# Minibinder design against a Hyphomicrobiales single-stranded DNA-binding protein

The site on this single-stranded DNA-binding protein from Hyphomicrobiales posed a mixed chemical problem. Leucine and tryptophan side chains lay among hydroxyl groups and charges of both signs, so a binder had to cover nonpolar surface without leaving buried polar groups unpaired. All structures and binding outcomes here were computed by a predictive model, and none was measured.

Target, possibly one domain of the protein: MNYDHDYIPEIFTGIYLNDQLTASGTKEILLQIGSLALQTFNDAKSPQWVASFGAGIPKLRIKPAIGGPLRQAFGPDSKNWIGKRIALSVEPIEWEDQTTHEMKSGFAIKARPVADDEEASVQSLPNVTLDDDIPF

Starting minibinder: DDYDDDDDDAREENEREENEFLDDEDMNWWFREEMQRMYKEKRGDGDDRDVRKFMRKFARAISKAMKNGDDGELDWDDVYDIFERVFDDSNG

A model of the two together, with the target as the first chain:
Amino acid sequence: MNYDHDYIPEIFTGIYLNDQLTASGTKEILLQIGSLALQTFNDAKSPQWVASFGAGIPKLRIKPAIGGPLRQAFGPDSKNWIGKRIALSVEPIEWEDQTTHEMKSGFAIKARPVADDEEASVQSLPNVTLDDDIPF
Amino acid sequence: DDYDDDDDDAREENEREENEFLDDEDMNWWFREEMQRMYKEKRGDGDDRDVRKFMRKFARAISKAMKNGDDGELDWDDVYDIFERVFDDSNG
């Protein structure tokens, strides 16, 4: 798209995730949590947990709306979340900017914890299977 | 002469950063509760004052590690290493 660089963001955005779901024709992507690390962000005064999934896949900032459900499903010890699977999706959102009175739109990222007995019902995104014997 | 050698401006600055870290409810509430629970389980009898004192020291240690850190990241193992160090320092 832009000149000479591949565009995969470091951290998932709603726009990027929506583009991936649209391209694959799916409503969710299945990702396995490979690691957790604390990282700083300019819009936060505190470090945030960030989940990593693998090479070529953006990381996921574990905001409270994501962390709460994961804690409830996988337990309160976050070391046990490593190796668990989550299904990412987007929710379209619209709001009026109170300063400019312009309607704004975007996508909120949602993460659904995947139980072990639900794994067959979750679709995989093609890009998340790049580790999976791509001969190229 | 005074025996007091604890007036340390660096300590005050770190305590302010600890309070900001602990006050960021939206960003880390589940992690904060996890660390508090780990402390109570490992100690066996901590009351709320002991928990708050530990959490202040832990948040301070995290903030220092993030500032001095390798890439501005702390992986899960680094975080638990810091927890263990602060716990041992507090309980012998």

At the start, binder W29 and W30 lay against the target's helical region around P64 and G67, while binder E34 and R37 faced target P76, D77 and S78. Binder I62, M66, L74, W76 and V79 lined the target strands bearing L36, L38 and W49. Each trial mutated the working design, the best binder up to that point.

## Trial 1: G72N

Binder G72, in a loop, only grazed target L38, Q39 and T40. With asparagine there, the binder was predicted to be on par with the working design. N72 stayed just as peripheral, although binder W76 lost its packing against target L36. The mutation was not kept.

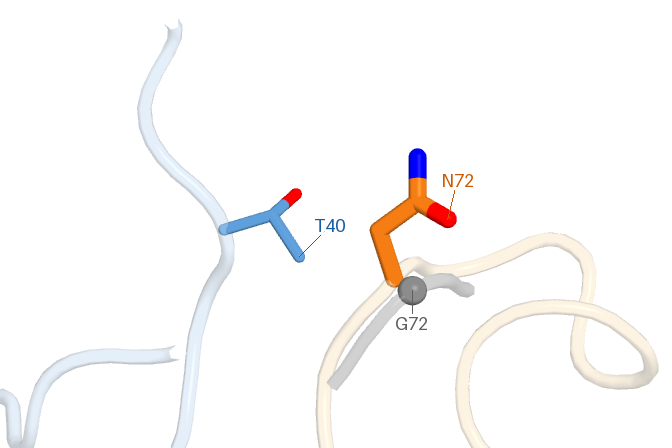
G72N is shown near target T40, with the old side chain in gray, the new one in orange and target residues in blue. Dashes in these pictures mark polar contacts in a single prediction; a bond that most other predictions lack is treated as absent in the text.

## Trial 2: W30D and G72N

G72N was now paired with W30D, which replaced a loop tryptophan resting on target W49, I62, G67 and W81. The modelled association improved, and both mutations were kept.

D30 made no lasting contact, and N72 remained marginal. The binder repositioned: its F31 gained target P47 and its E34 hydrogen-bonded to target W49, while its W29 left target P64 and G68. Since G72N alone had been neutral, W30D probably drove the gain, perhaps by making room for its neighbors to settle.

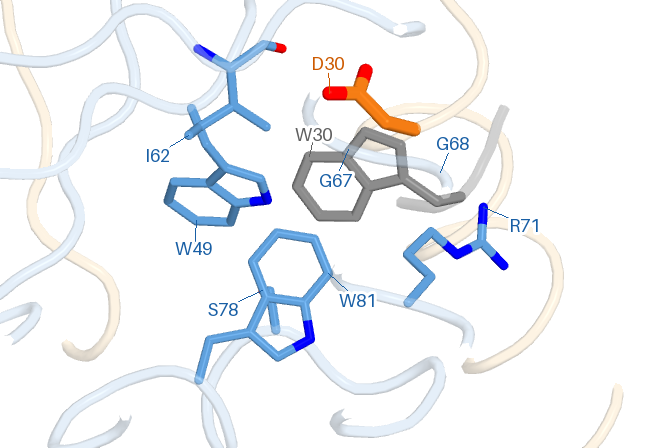
W30D is shown with target W49, I62, G67, R71 and W81.

## Trial 3: E33F

Binder E33, in the second helix, had begun with a salt bridge to target R71 but by now had no stable partner. The E33F mutant was expected to bind more avidly and became the working design. The pose moved, yet F33 found no stable partner either, so the contacts did not explain the gain.

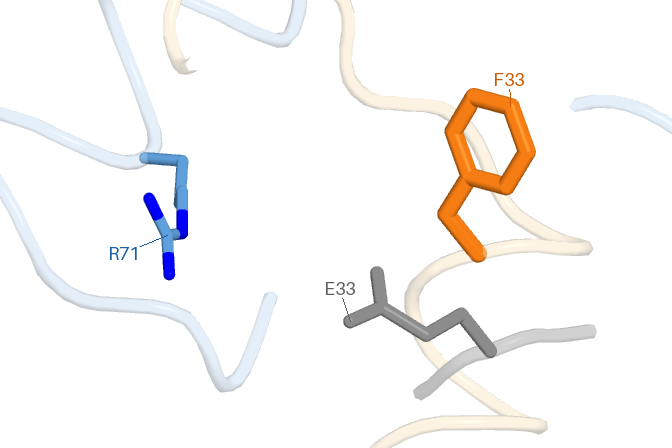
E33F is shown near target R71.

## Trial 4: D1N and M66K

Binder D1 had no regular contact with the target, whereas M66, in the third helix, lay against target L38, Q39 and T40. According to the model, the pair sharply decreased binding, and both were discarded. The variant could not be placed reliably. A lysine charge against target L38 was a plausible cause, but neither mutation was tried alone.

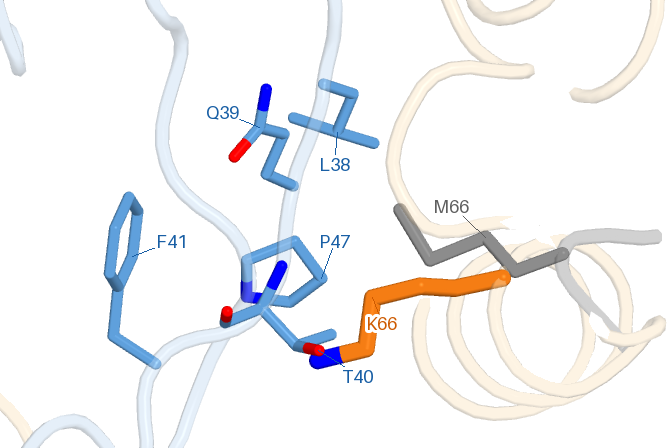
M66K is shown with target L38, Q39, T40 and P47, with the variant laid onto the earlier design's pose.

## Trial 5: E34F

Binder E34, in the second helix, hydrogen-bonded to target W49 and to both the side chain and backbone of target S78, despite the nearby negative charge of target D77. The predicted binding of E34F was judged far worse, and it was dropped. No dependable pose emerged. Phenylalanine could not replace the carboxylate as an acceptor, which probably left those donors unsatisfied.

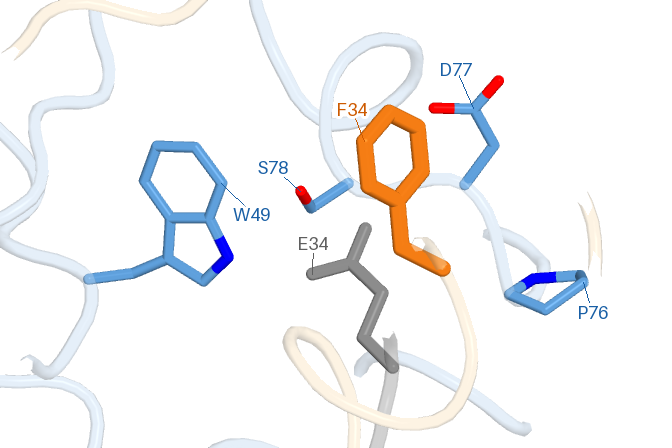
E34F is shown with target W49, P76, D77 and S78.

## Trial 6: E34D

E34D preserved the carboxylate that bonded to target W49 and S78 but shortened the side chain by one methylene. The binder was predicted to be much looser, so glutamate stayed. Its placement was again uncertain. Charge alone appeared insufficient, and aspartate probably could not reach the same partners.

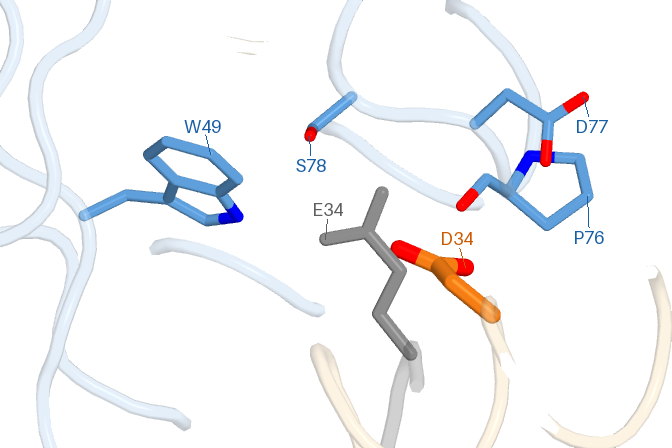
E34D is shown with target W49, P76, D77 and S78, with the variant laid onto the earlier design's pose.

## Trial 7: E12N and D26E

Binder E12, in the first helix, brushed target D43. Binder D26, in a loop, formed a salt bridge with target R71 and a hydrogen bond through its backbone to target Q72. With both mutations, the computed association held steady, and neither was adopted.

N12 had no persistent contact, while E26 kept the backbone bond and lost the salt bridge. That bridge may have been worth little, unless E12N offset its loss.

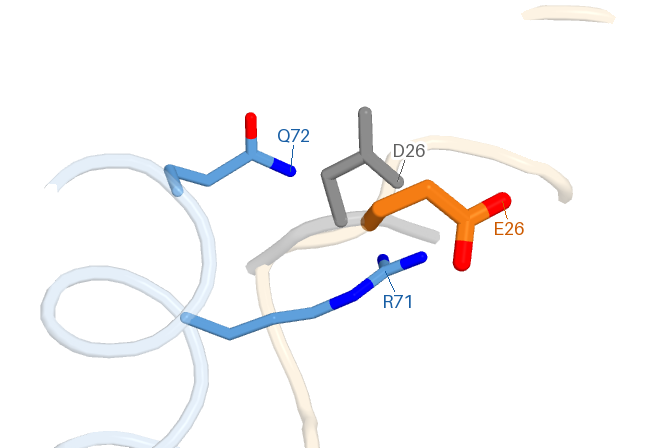
D26E is shown with target R71 and Q72.

## Trial 8: E34W

E34W put an indole in place of the binder glutamate linking target W49 and S78. The mutant was expected to bind far less avidly and was set aside. The model could not settle on a pose. Tryptophan was bulky and offered a donor where the site apparently needed an acceptor.

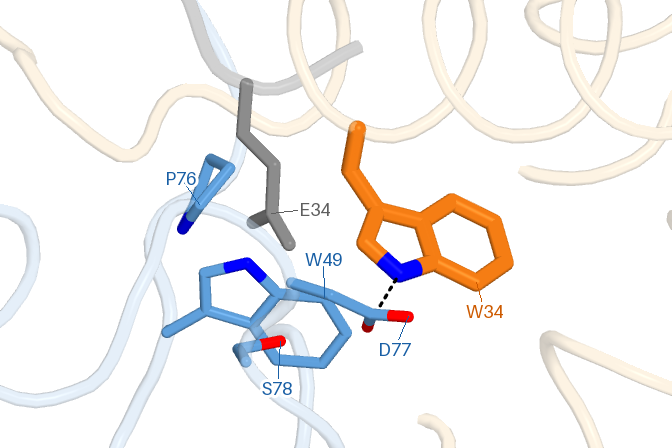
E34W is shown with target W49, P76, D77 and S78.

## Trial 9: W76L

Binder W76, in the fourth helix, rested on target W49 and K79 and hydrogen-bonded to target S78. According to the model, W76L increased binding, and it was carried forward.

In an adjusted pose, L76 gave up the bond to target S78 but retained target W49 and K79. It also recovered the starting design's packing and backbone hydrogen bond with target L36, and binder Y80 came against target K79. The smaller side chain probably let this helix sit better against the strand.

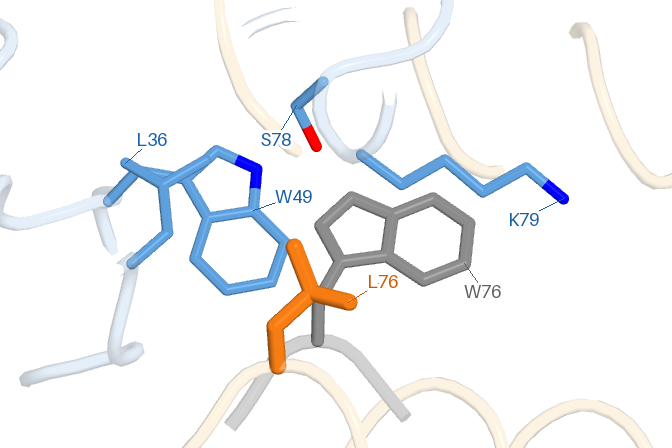
W76L is shown with target L36, W49, S78 and K79.

## Trial 10: R32I

Binder R32, in the second helix, made only glancing contact with target S46. The modelled binding of R32I was judged much worse, and arginine was retained.

I32 had no steady partner and the pose changed. Binder W29 lost target G67, R71 and W81, and binder D30 paired with target R71 instead. The slight original contact did not explain so large an effect; the arginine may have helped shape the binder itself.

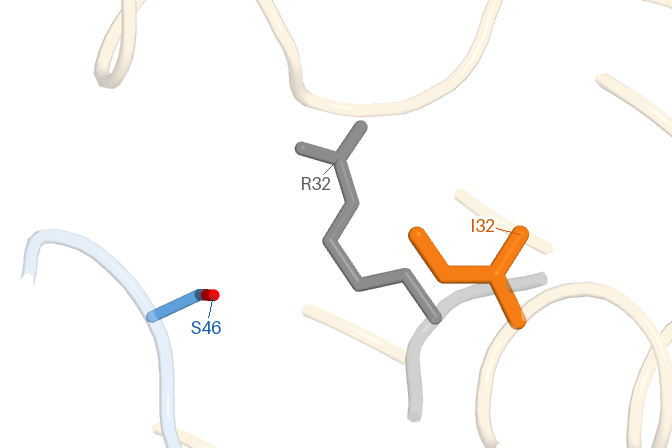
R32I is shown near target S46.

## Trial 11: E34S

E34S substituted a small hydroxyl-bearing side chain for the binder glutamate bonded to target W49 and S78. The binder was predicted to be far looser and was not kept. No trustworthy pose was found. Serine could form hydrogen bonds, but it probably lacked the reach and the paired oxygens needed here.

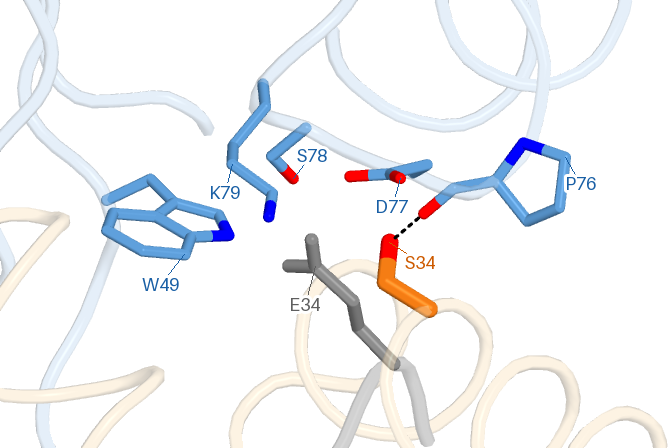
E34S is shown with target W49, D77 and S78.

## Trial 12: L76I

Binder L76 lay against target L36, W49 and K79, with a backbone hydrogen bond to that L36. With L76I, the modelled association was about unchanged, and leucine stayed. I76 preserved these contacts and added packing against target S78, suggesting that a medium-sized aliphatic group mattered more than its branching.

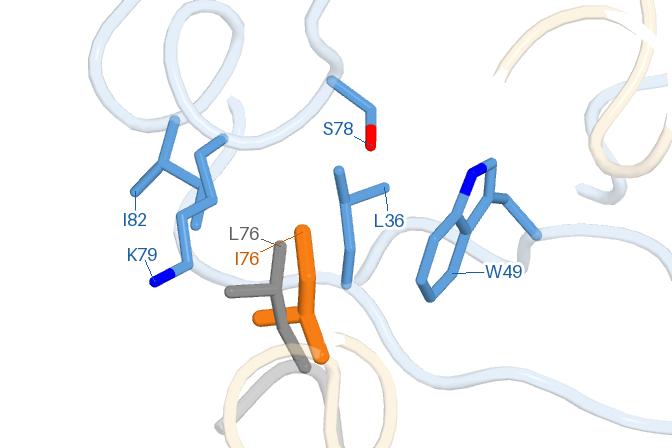
L76I is shown with target L36, W49, S78 and K79.

## Trial 13: N28W

Binder N28, in a loop, lightly touched target P64. The N28W mutant was expected to bind much less avidly and was discarded. In the altered pose, W28 lay on target R71, while binder W29 lost that residue and gained target P64. The added ring seemed to compete with its neighbor for the same surface.

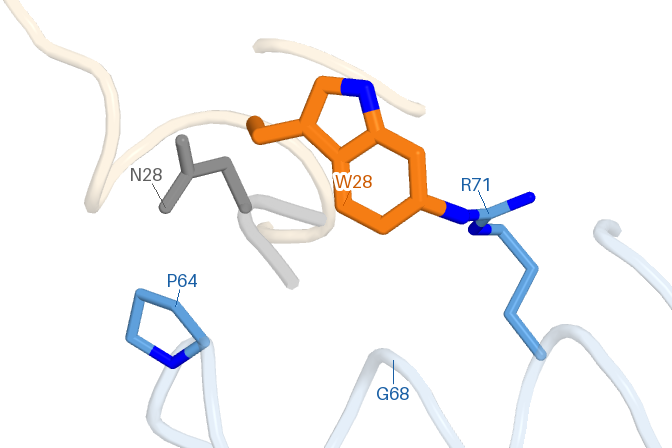
N28W is shown with target P64, G68 and R71.

## Trial 14: D26I and W29Q

Binder D26 now only skimmed target R71, while binder W29 nestled against target W49, G67, R71 and W81. According to the model, the two mutations greatly decreased binding, and neither was kept.

Both new residues lacked stable contacts. As the binder moved, its F31 lost target P47 and its I62 lost target L38. Removing the well-packed indole was the likelier cause, although the trial did not separate the mutations.

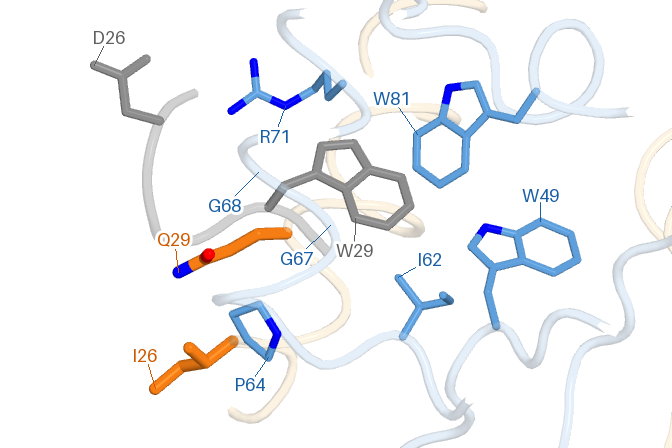
W29Q and D26I are shown with target W49, P64, G67, R71 and W81.

## Trial 15: D26G

D26G removed the binder side chain that skimmed target R71. Its predicted binding was judged better, and it became the working design. G26 merely brushed target Q72, so no new contact accounted for the gain. Glycine may have given the loop freedom to seat binder W29 more comfortably.

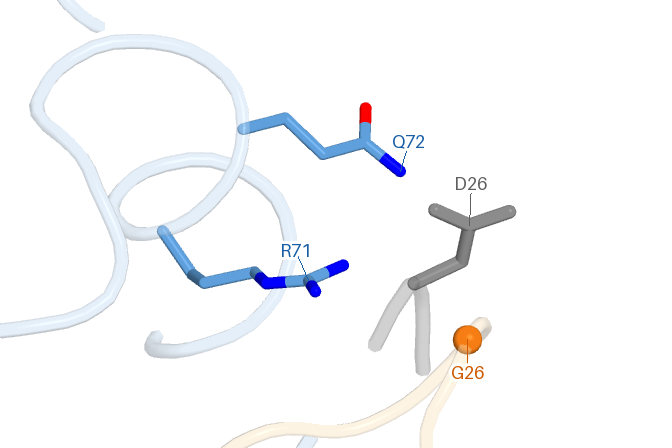
D26G is shown with target R71 and Q72.

## Trial 16: E34F

E34F was tried on the updated working design, where binder E34 still bonded to target W49 and S78. The binder was predicted to be much looser, and the mutation was dropped. Once more it had no reliable pose, suggesting that the intervening mutations had not relieved the need for this polar anchor.

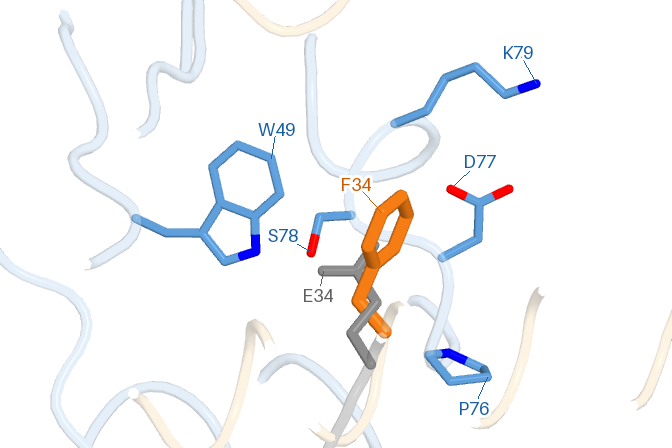
E34F is shown with target W49, P76, D77, S78 and K79.

## Trial 17: D75E

Binder D75, in the loop before the fourth helix, lay at the fringe of target L36 and A37. With D75E, the computed association stayed level, and aspartate remained. E75 was equally marginal, so the extra length apparently reached nothing useful.

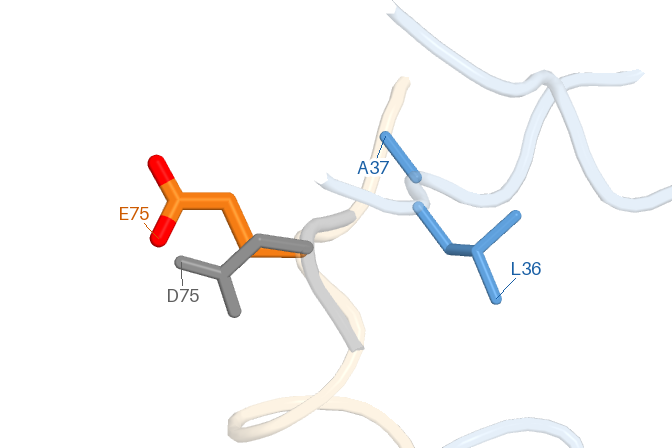
D75E is shown with target L36 and A37.

## Trial 18: F31L

Binder F31, in the second helix, spanned target L38, P47 and W49. The F31L mutant was expected to bind far less avidly and was not adopted.

L31 reached only target L38. Binder W29 also lost its backbone bond to target P64 and its packing on target P76. The broad phenyl ring probably both covered this nonpolar patch and steadied the preceding loop.

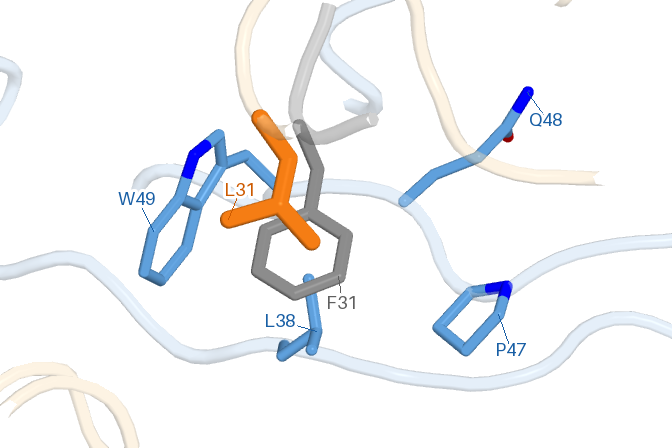
F31L is shown with target L38, P47, Q48 and W49.

## Trial 19: E18S and W29P

Binder E18, in the first helix, had no lasting target contact. Binder W29 lay against target G67, R71, P76 and W81 and made a backbone hydrogen bond to target P64. According to the model, the pair decreased binding steeply, and both were discarded.

S18 remained unengaged, P29 touched only target P64, and the displaced binder lost the contact between its F31 and target P47. Proline removed both the indole and the backbone NH, making W29P the likelier cause, though it was not tested alone.

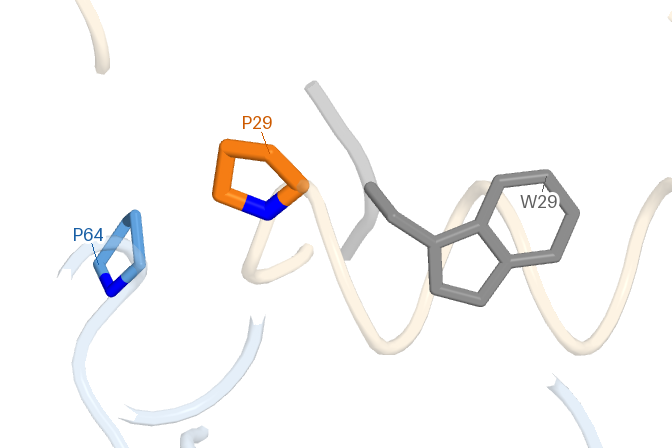
W29P is shown with target P64, with the old binder laid onto the new pose.

## The resulting design

The best design overall came from trial 15 and carried D26G, W30D, E33F, G72N and W76L. It was predicted to bind far better than the starting design, with a confidently modelled interface.

Final sequence: DDYDDDDDDAREENEREENEFLDDEGMNWDFRFEMQRMYKEKRGDGDDRDVRKFMRKFARAISKAMKNGDDNELDLDDVYDIFERVFDDSNG

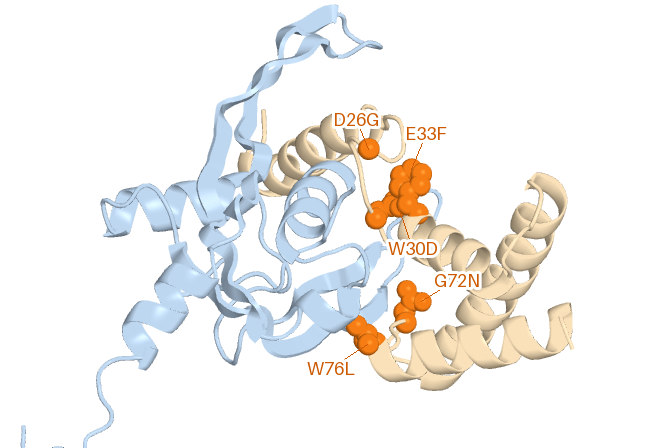
The whole final complex is shown with the target in pale blue, the binder in pale orange and side chains that differ from the start as orange spheres.

## What the target wanted from a binder

The predictions most clearly favored glutamate at binder position 34, reaching target W49 and S78. Shorter and aromatic replacements all lost a reliable pose. They also favored phenylalanine at binder 31, across target L38, P47 and W49, and tryptophan at binder 29, against target G67, R71, P76 and W81, although W29 was only ever changed alongside another residue.

Along the target strands, the model preferred leucine or isoleucine to tryptophan at binder 76, with backbone hydrogen bonds from binder positions 74 and 76 to target L38 and L36. Binder I62, M66 and V79 supplied nonpolar cover for target L38. Binder Y80 packed on target W49 and K79, and binder R37 paired with target D77. Of these supporting residues, only M66 was varied.

Around binder W29, the predictions favored small side chains, with glycine at 26 and aspartate at 30, and disfavored tryptophan at 28 or 30. They also supported R32 and F33, for reasons the contacts left unclear, while binder positions 72 and 75 tolerated the changes tried. The changes to avoid were crowding the W29 loop, trimming the rings at 29 and 31, replacing E34 or R32 and, more tentatively, placing a charge at 66.